# Mutating a nanobody against an FtsK gamma domain

A proline in a loop near the target's C-terminus marked the site, with side chains from the starting nanobody's CDR1 and CDR2 gathered around it. The target was an FtsK gamma domain-containing protein from Pseudomonadota. All structures and binding outcomes here were predicted by computer, not measured.

Target: MNDPLYDRAVEVVISTRRASISAVQRHLHIGYNRAARLIEQMEKTGLVSSMGANGNRQVLLPDQSEK

Starting nanobody: QVQLVETGGGLVQPGGSLRLSCTASGFTLSTAYSRWVRQAPGKGLEWLSGIRPGSGETTYADSVKGRFTISRDNAKNTLYLQMNSLQPDDTAVYFCAALSKRSSPSSSRRSFKDYWGQGTQVTVSS

Structure prediction before any mutation:
């Protein structure tokens, strides 16, 4: 599924270094379910990790300083 | 123009090995975050492995750790996936993807583009 906000959501994760649904919600002004699906899409394409036992995800994207 | 082209797919018997290649043009692969992702028939995408720009640090999904190896040849601008001990449930279309900064003169760090190849079919069947 190609959500038009996907690229924007990726940019939120890059800039904040947080793979969190709430960060995407706040920055994009969208509901929980849409933000969750965007984060899930990033997981499936290798940009963030799967959810750990504590509910957290790691950001697999490079730090901007690693250019 | 940016392009990623996967090759190396095919039919292989269970327990076999294949090496996939992904050749990039239009950008330098070592400056991008590159990954392999697969899609089995009727399923969603599944990330398999990634390699970071610059350092070349590699990561793997638990489902393929120990069987698959990602690597990059910077001189050939090519990404590889060595797949060993293949089983029928590894049957899928395999995509390479690269998250790269756009070539725009913009100073915004929001100028990233995730490029994808067309995919190469791997079929594991006796």
């Amino acid at each position: 599924m190609n959500d038009p906000l996907y690229d924007r959501a990726v940019e939120v994760v890059i800039s904040t270094r947080r793979a969190s649904i709430s960060a995407v919600q706040r920055h994009l002004h969208i509901g929980y379910n849409r933000a969750a699906r965007l984060i899930e899409q990033m997981e499936k394409t290798g940009l963030v990790s799967s959810m750990g036992a504590n509910g957290n995800r790691q950001v697999l994207l490079p730090d901007q300083s690693e250019k | 123009q940016v392009q990623l082209v996967e090759t190396g797919g095919g039919l292989v018997q269970p327990g076999g090995s294949l090496r996939l290649s992904c050749t990039a043009s239009g950008f330098t692969l070592s400056t991008a975050y590159s990954r392999w992702v697969r899609q089995a028939p009727g399923k969603g995408l599944e990330w398999l492995s990634g390699i970071r720009p610059g350092s070349g640090e590699t990561t793997y999904a638990d489902s393929v750790k120990g069987r698959f190896t990602i690597s990059r040849d910077n001189a050939k601008n090519t990404l590889y996936l060595q797949m060993n001990s293949l089983q029928p449930d590894d049957t899928a279309v395999y995509f390479c993807a690269a998250l790269s900064k756009r070539s725009s003169p913009s100073s915004s760090r929001r100028s990233f583009k995730d490029y994808w190849g067309q995919g190469t079919q791997v079929t594991v069947s006796s």

Numbering ran sequentially along each chain, without an antibody scheme, making that proline Pro62. Each trial mutated the incumbent, the best design so far.

## Trial 1: Y33K/R110K/F112S

Binder Tyr33 hydrogen-bonded to the target's Gly46 backbone and rested against Leu47 and Pro62. In CDR3, Arg110 grazed target Glu11 and Phe112 contacted Ile14.

The result was a large predicted loss. No reliable pose emerged, so blaming the two missing aromatic rings was only a plausible guess.

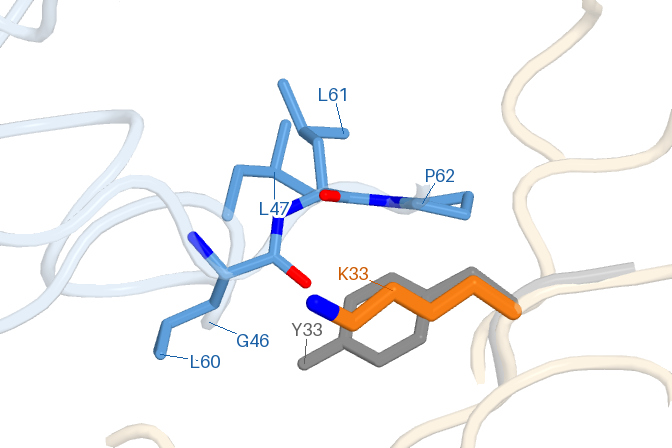
Y33K laid onto the earlier pose, with the old side chain gray, the new one orange and target residues, including Gly46, Leu47 and Pro62, blue. Throughout, dashed lines are the polar contacts of just the one model drawn; some don't hold up in repeat predictions, and the text doesn't count them.

## Trial 2: R52L/F112V

Binder Arg52, in CDR2, hydrogen-bonded to the target's Leu60 backbone and touched Pro62, near the like-charged Arg17. Phe112 lay against target Ile14.

Predicted binding was essentially unchanged, and the incumbent stayed. Leu52 made little contact, but Val112 met target Val10, Glu11 and Ile14, and binder Lys113 gained a salt bridge to Asp7. These shifts may have cancelled out.

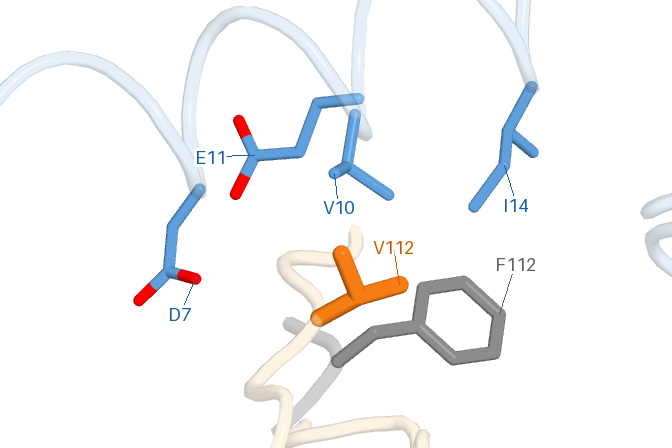
F112V beside target Asp7, Val10, Glu11 and Ile14.

## Trial 3: Y33Q/S111N/F112T

Binder Tyr33 engaged target Gly46, Leu47 and Pro62, while Ser111 brushed target Glu11 and Phe112 met Ile14.

The variant was a poorer predicted binder, with no dependable pose. As in trial 1, polar side chains had replaced both rings, possibly costing hydrophobic packing.

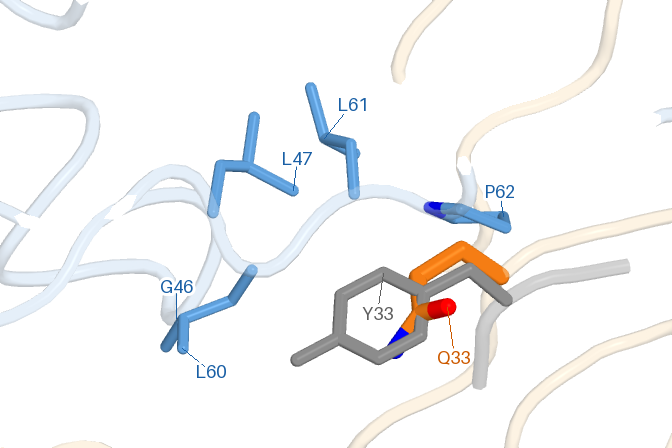
Y33Q with target Gly46, Leu47 and Pro62.

## Trial 4: P53V/R110Y

Binder Pro53, in CDR2, sat against target Pro62, and Arg110 just reached target Glu11.

The prediction held level, so neither mutation was kept. Tyr110 contacted target Asp7 and hydrogen-bonded to Arg8, perhaps offsetting the looser fit of Val53.

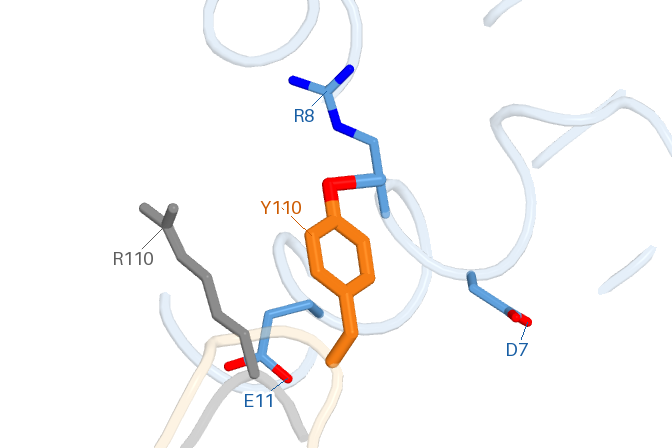
R110Y near target Asp7, Arg8 and Glu11.

## Trial 5: L99F/F112Y

In the binder's CDR3, Leu99 touched target Leu61 and Phe112 touched target Ile14.

A large predicted gain made this variant the incumbent. Phe99 spanned target Val10, Ile14, Leu61 and Pro62, while Tyr112 hydrogen-bonded to target Asp7 and lay along Val10 and Glu11. One ring probably filled hydrophobic space between helix and loop, and the other offered a hydroxyl suited to an acidic neighbour. Their contributions could not be separated.

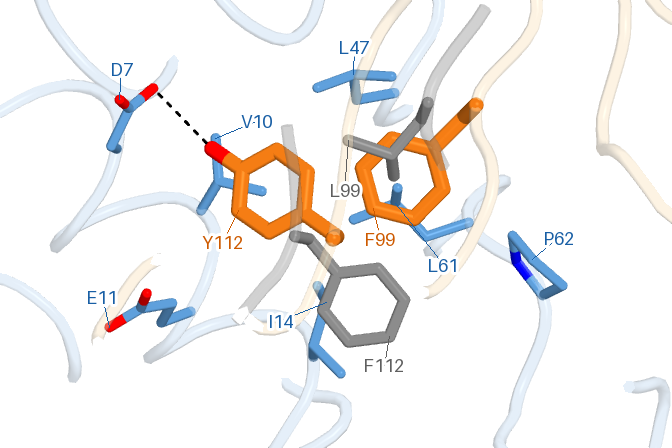
L99F/F112Y amid target Asp7, Val10, Ile14, Leu61 and Pro62.

## Trial 6: P53H/K101Y

Binder Pro53 contacted target Pro62 and Glu66. The backbone of CDR3 Lys101 hydrogen-bonded to target Lys67.

This better predicted binder became the incumbent. His53 hydrogen-bonded to the target's Glu66 backbone. Tyr101 settled against target Ile14, Pro62 and Gln64 and bonded to the Pro62 backbone. Either ring may have helped by combining packing with a hydrogen bond.

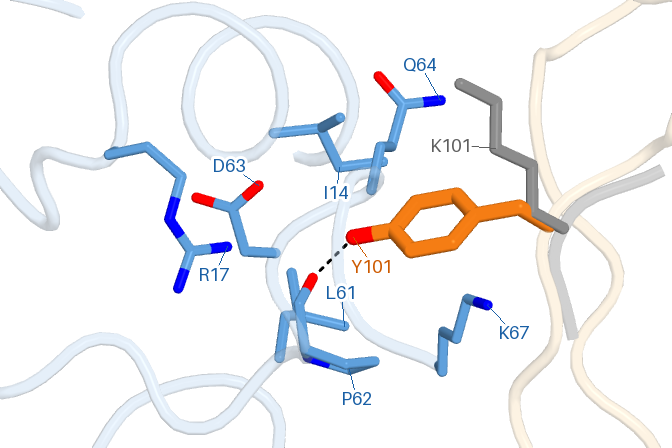
K101Y with target Ile14, Pro62, Gln64 and Lys67.

## Trial 7: H53Y/Y101V

Binder His53 lay against target Pro62, Glu66 and Lys67, while Tyr101 bridged target Ile14, Pro62 and Gln64.

The pair brought a large predicted loss. Tyr53 kept similar packing and bonded to the target's Asp63 backbone, but Val101 scarcely reached the target, making the shorter side chain the likelier cause.

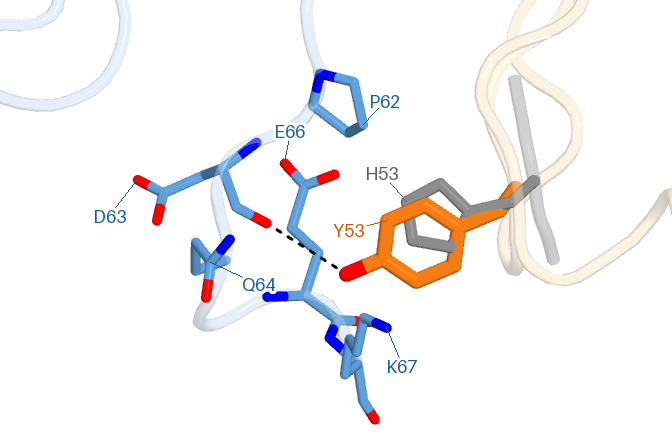
H53Y beside target Pro62, Asp63, Glu66 and Lys67.

## Trial 8: S111H/Y112V

The binder's Ser111 backbone hydrogen-bonded to target Glu11. Tyr112 bonded to target Asp7 and covered Val10, Glu11 and Ile14.

The variant was a far poorer predicted binder. His111 had no lasting contact, and Val112 retained only target Glu11. Valine had been tolerated in place of phenylalanine in trial 2, but apparently could not match tyrosine.

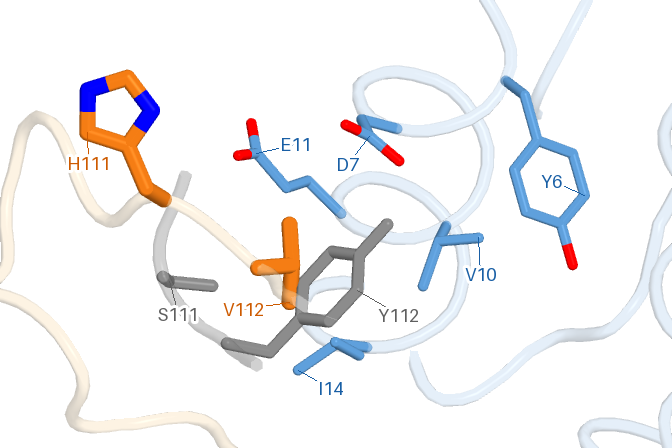
S111H/Y112V along target Asp7, Val10, Glu11 and Ile14.

## Trial 9: R52G/S111T

Binder Arg52 bonded to the backbone of target Leu60 and Leu61 and formed a salt bridge with Glu66. Ser111 held target Glu11 through its backbone.

There was no clear predicted change, and the incumbent remained. Thr111 preserved the backbone bond, while Gly52 made no steady contact. Repulsion from target Arg17 may have been offsetting the binder arginine's favorable bonds.

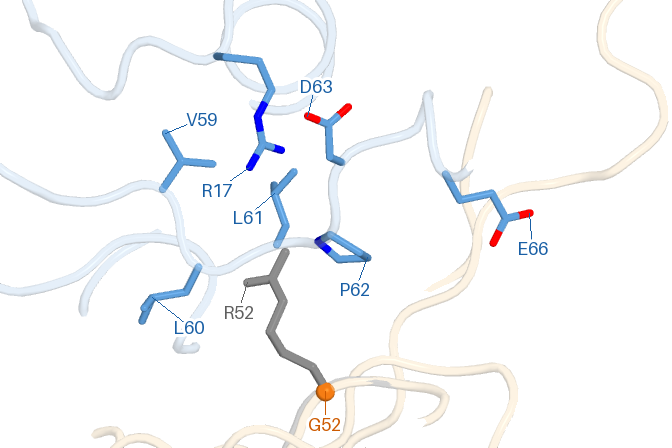
R52G with target Arg17, Leu60, Leu61 and Glu66.

## Trial 10: R52W/Y112N

Binder Arg52 engaged the target loop at Leu60, Leu61, Pro62 and Glu66. Tyr112 lay along the target helix from Asp7 to Ile14.

A large predicted loss followed. Trp52 kept target Leu60 and Pro62, whereas Asn112 only hydrogen-bonded to target Glu11. Since trial 9 had tolerated removing Arg52, losing the tyrosine probably mattered more.

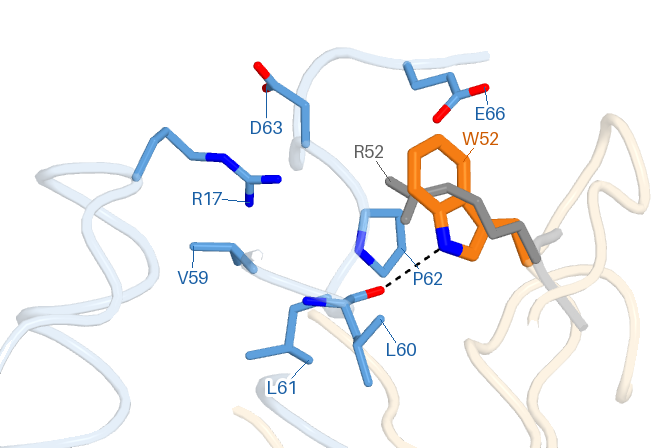
R52W near target Arg17, Leu60, Pro62 and Glu66.

## Trial 11: Y101R/R110V

Binder Tyr101 rested on target Ile14, Pro62 and Gln64, and Arg110 formed a salt bridge with target Asp7.

This was a much poorer predicted binder. Arg101 only bonded to the target's Gln64 backbone, Val110 lost steady contact, and binder Tyr112 lost its hold on Asp7. Weakening at both loop and helix could have contributed.

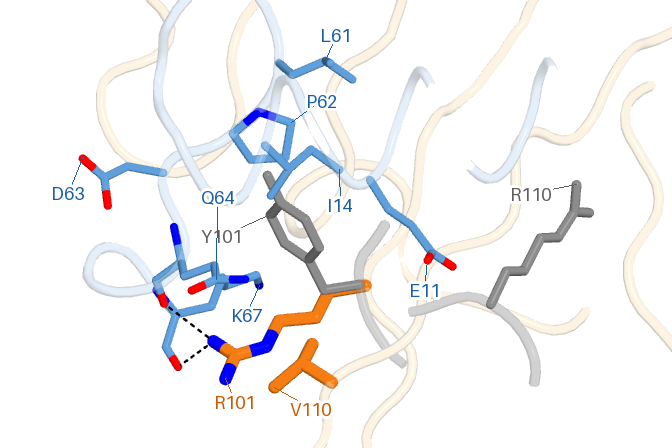
Y101R/R110V with target Glu11, Ile14, Pro62 and Gln64.

## Trial 12: Y33W/H53P/R110S

Binder Tyr33 bonded to the target's Gly46 backbone and touched Leu60 and Pro62. His53 bonded to the target's Glu66 backbone, and Arg110 paired with target Asp7.

The mutations gave a predicted gain, and all three passed into the incumbent. Trp33 kept its predecessor's contacts and added target Leu61, while binder Phe99 gained target Ile14 and Leu47. The restored Pro53 lacked the histidine's hydrogen bond, and Ser110 only skimmed the helix. Broader hydrophobic packing plausibly outweighed the lost polar contacts.

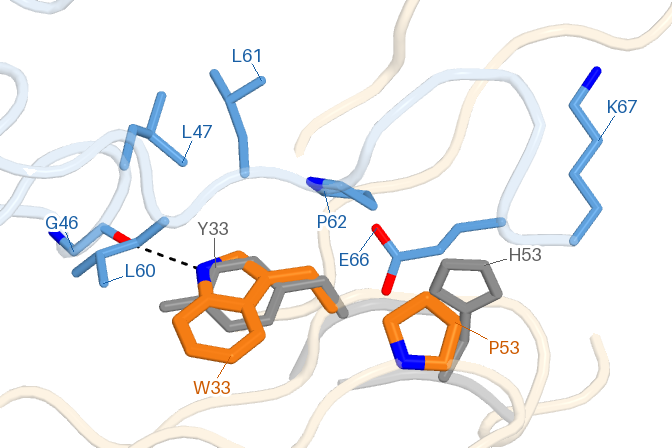
Y33W/H53P among target Gly46, Leu60, Leu61, Pro62 and Glu66.

## Trial 13: R35G/F99R/D114N

Binder Arg35, in CDR1, hydrogen-bonded to the target's Thr45 backbone. Phe99 nestled among target Ile14, Leu47, Leu61 and Pro62, while binder Asp114 had no stable contact.

The predicted loss was large, and the variant could not be placed reliably. Burying a charge at position 99 was a reasonable suspect, though removing Arg35 may also have hurt.

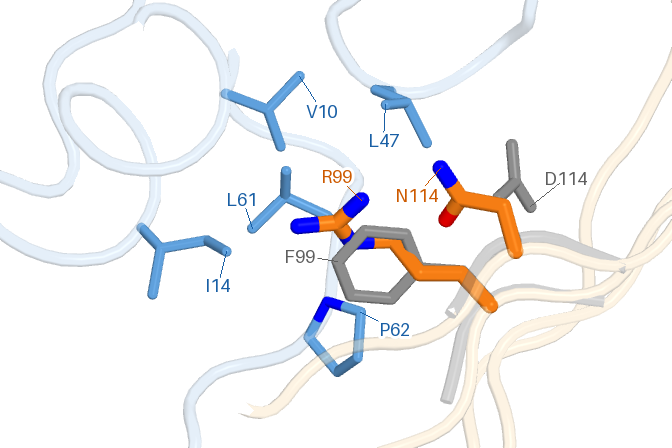
F99R/D114N laid onto the earlier pose, with target Ile14, Leu47, Leu61 and Pro62.

## Trial 14: F99L/Y101K/Y112F

These mutations restored three starting residues. Binder Phe99 and Tyr101 both linked target Ile14 to Pro62, and Tyr112 hydrogen-bonded to target Asp7.

The reversion produced a far poorer predicted binder. Leu99 touched target Val10 and Leu61, Lys101 hardly reached the target, and Phe112 kept only target Ile14. This supported the value of the incumbent's three rings as a group.

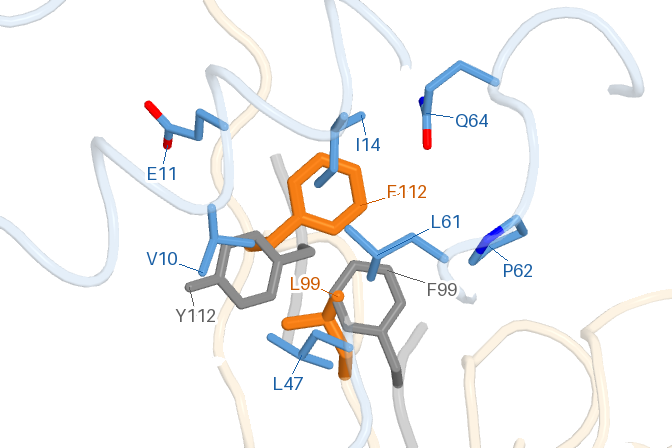
F99L/Y112F with target Val10, Ile14, Leu61 and Pro62.

## Trial 15: R35Y/Y101S/Y112L

Binder Arg35 and Tyr101 hydrogen-bonded to the backbone of target Thr45 and Pro62, respectively, and Tyr112 to target Asp7. Both tyrosines contacted target Ile14.

The outcome was a large predicted loss. With no trustworthy pose, contacts could not explain it, although it echoed earlier trials that removed either tyrosine.

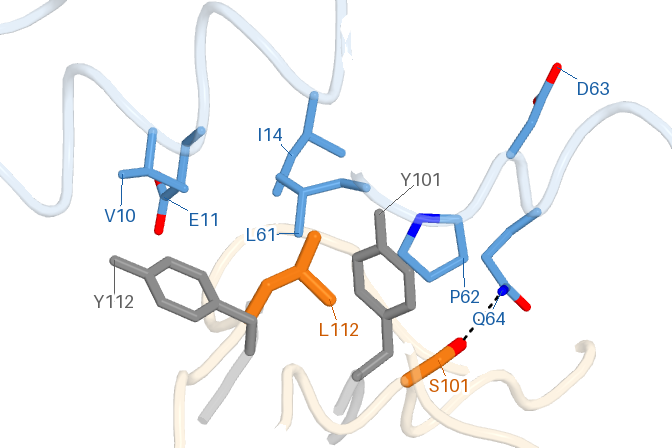
Y101S/Y112L near target Val10, Glu11, Ile14 and Pro62.

## Trial 16: R52Q/Y101R/Y112F

Binder Arg52 bonded to target Leu60 and Glu66, Tyr101 stretched from target Ile14 to the Pro62 loop, and Tyr112 bonded to target Asp7.

The variant was a poorer predicted binder. Gln52 lost the salt bridge, and Phe112 still covered the helix but lacked the hydrogen bond. Arg101 packed and bonded along the loop, yet sat near target Arg17. That repulsion and the missing hydroxyl at 112 were plausible costs.

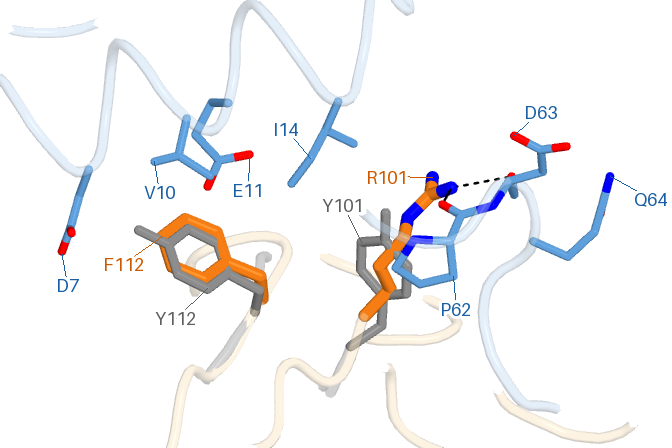
Y101R/Y112F with target Asp7, Ile14, Pro62 and Asp63.

## The final design

The best design came from trial 12. It carried Y33W/L99F/K101Y/R110S/F112Y and was a far better predicted binder than the start, with a confidently modelled interface.

Final nanobody: QVQLVETGGGLVQPGGSLRLSCTASGFTLSTAWSRWVRQAPGKGLEWLSGIRPGSGETTYADSVKGRFTISRDNAKNTLYLQMNSLQPDDTAVYFCAAFSYRSSPSSSRSSYKDYWGQGTQVTVSS

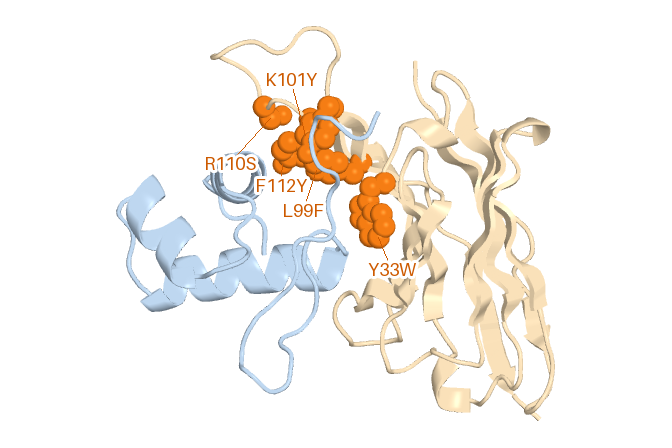
The final complex, with the target pale blue, the binder pale orange and side chains that differ from the start as orange spheres.

## What the predictions favored

The predictions favored aromatic side chains over the hydrophobic surface between target Ile14 and the Leu60–Pro62 loop, although no mutation was tested alone. Binder Trp33 and Phe99 supplied broad packing. Tyr101 and Tyr112 combined packing with hydrogen bonds to the target's Pro62 backbone and Asp7, respectively. Alongside them, binder Arg35 and framework residues Val37, Leu45, Trp47 and Trp116 held the target's Lys44–Gly46 stretch.

Binder positions 52, 53 and 110 seemed more forgiving, and the salt bridges from 52 and 110 appeared dispensable. At 111, serine or threonine preserved a backbone bond to target Glu11. The predictions argued against replacing the rings at 33, 99, 101 and 112 with small or charged side chains, or giving up the hydroxyl at 112.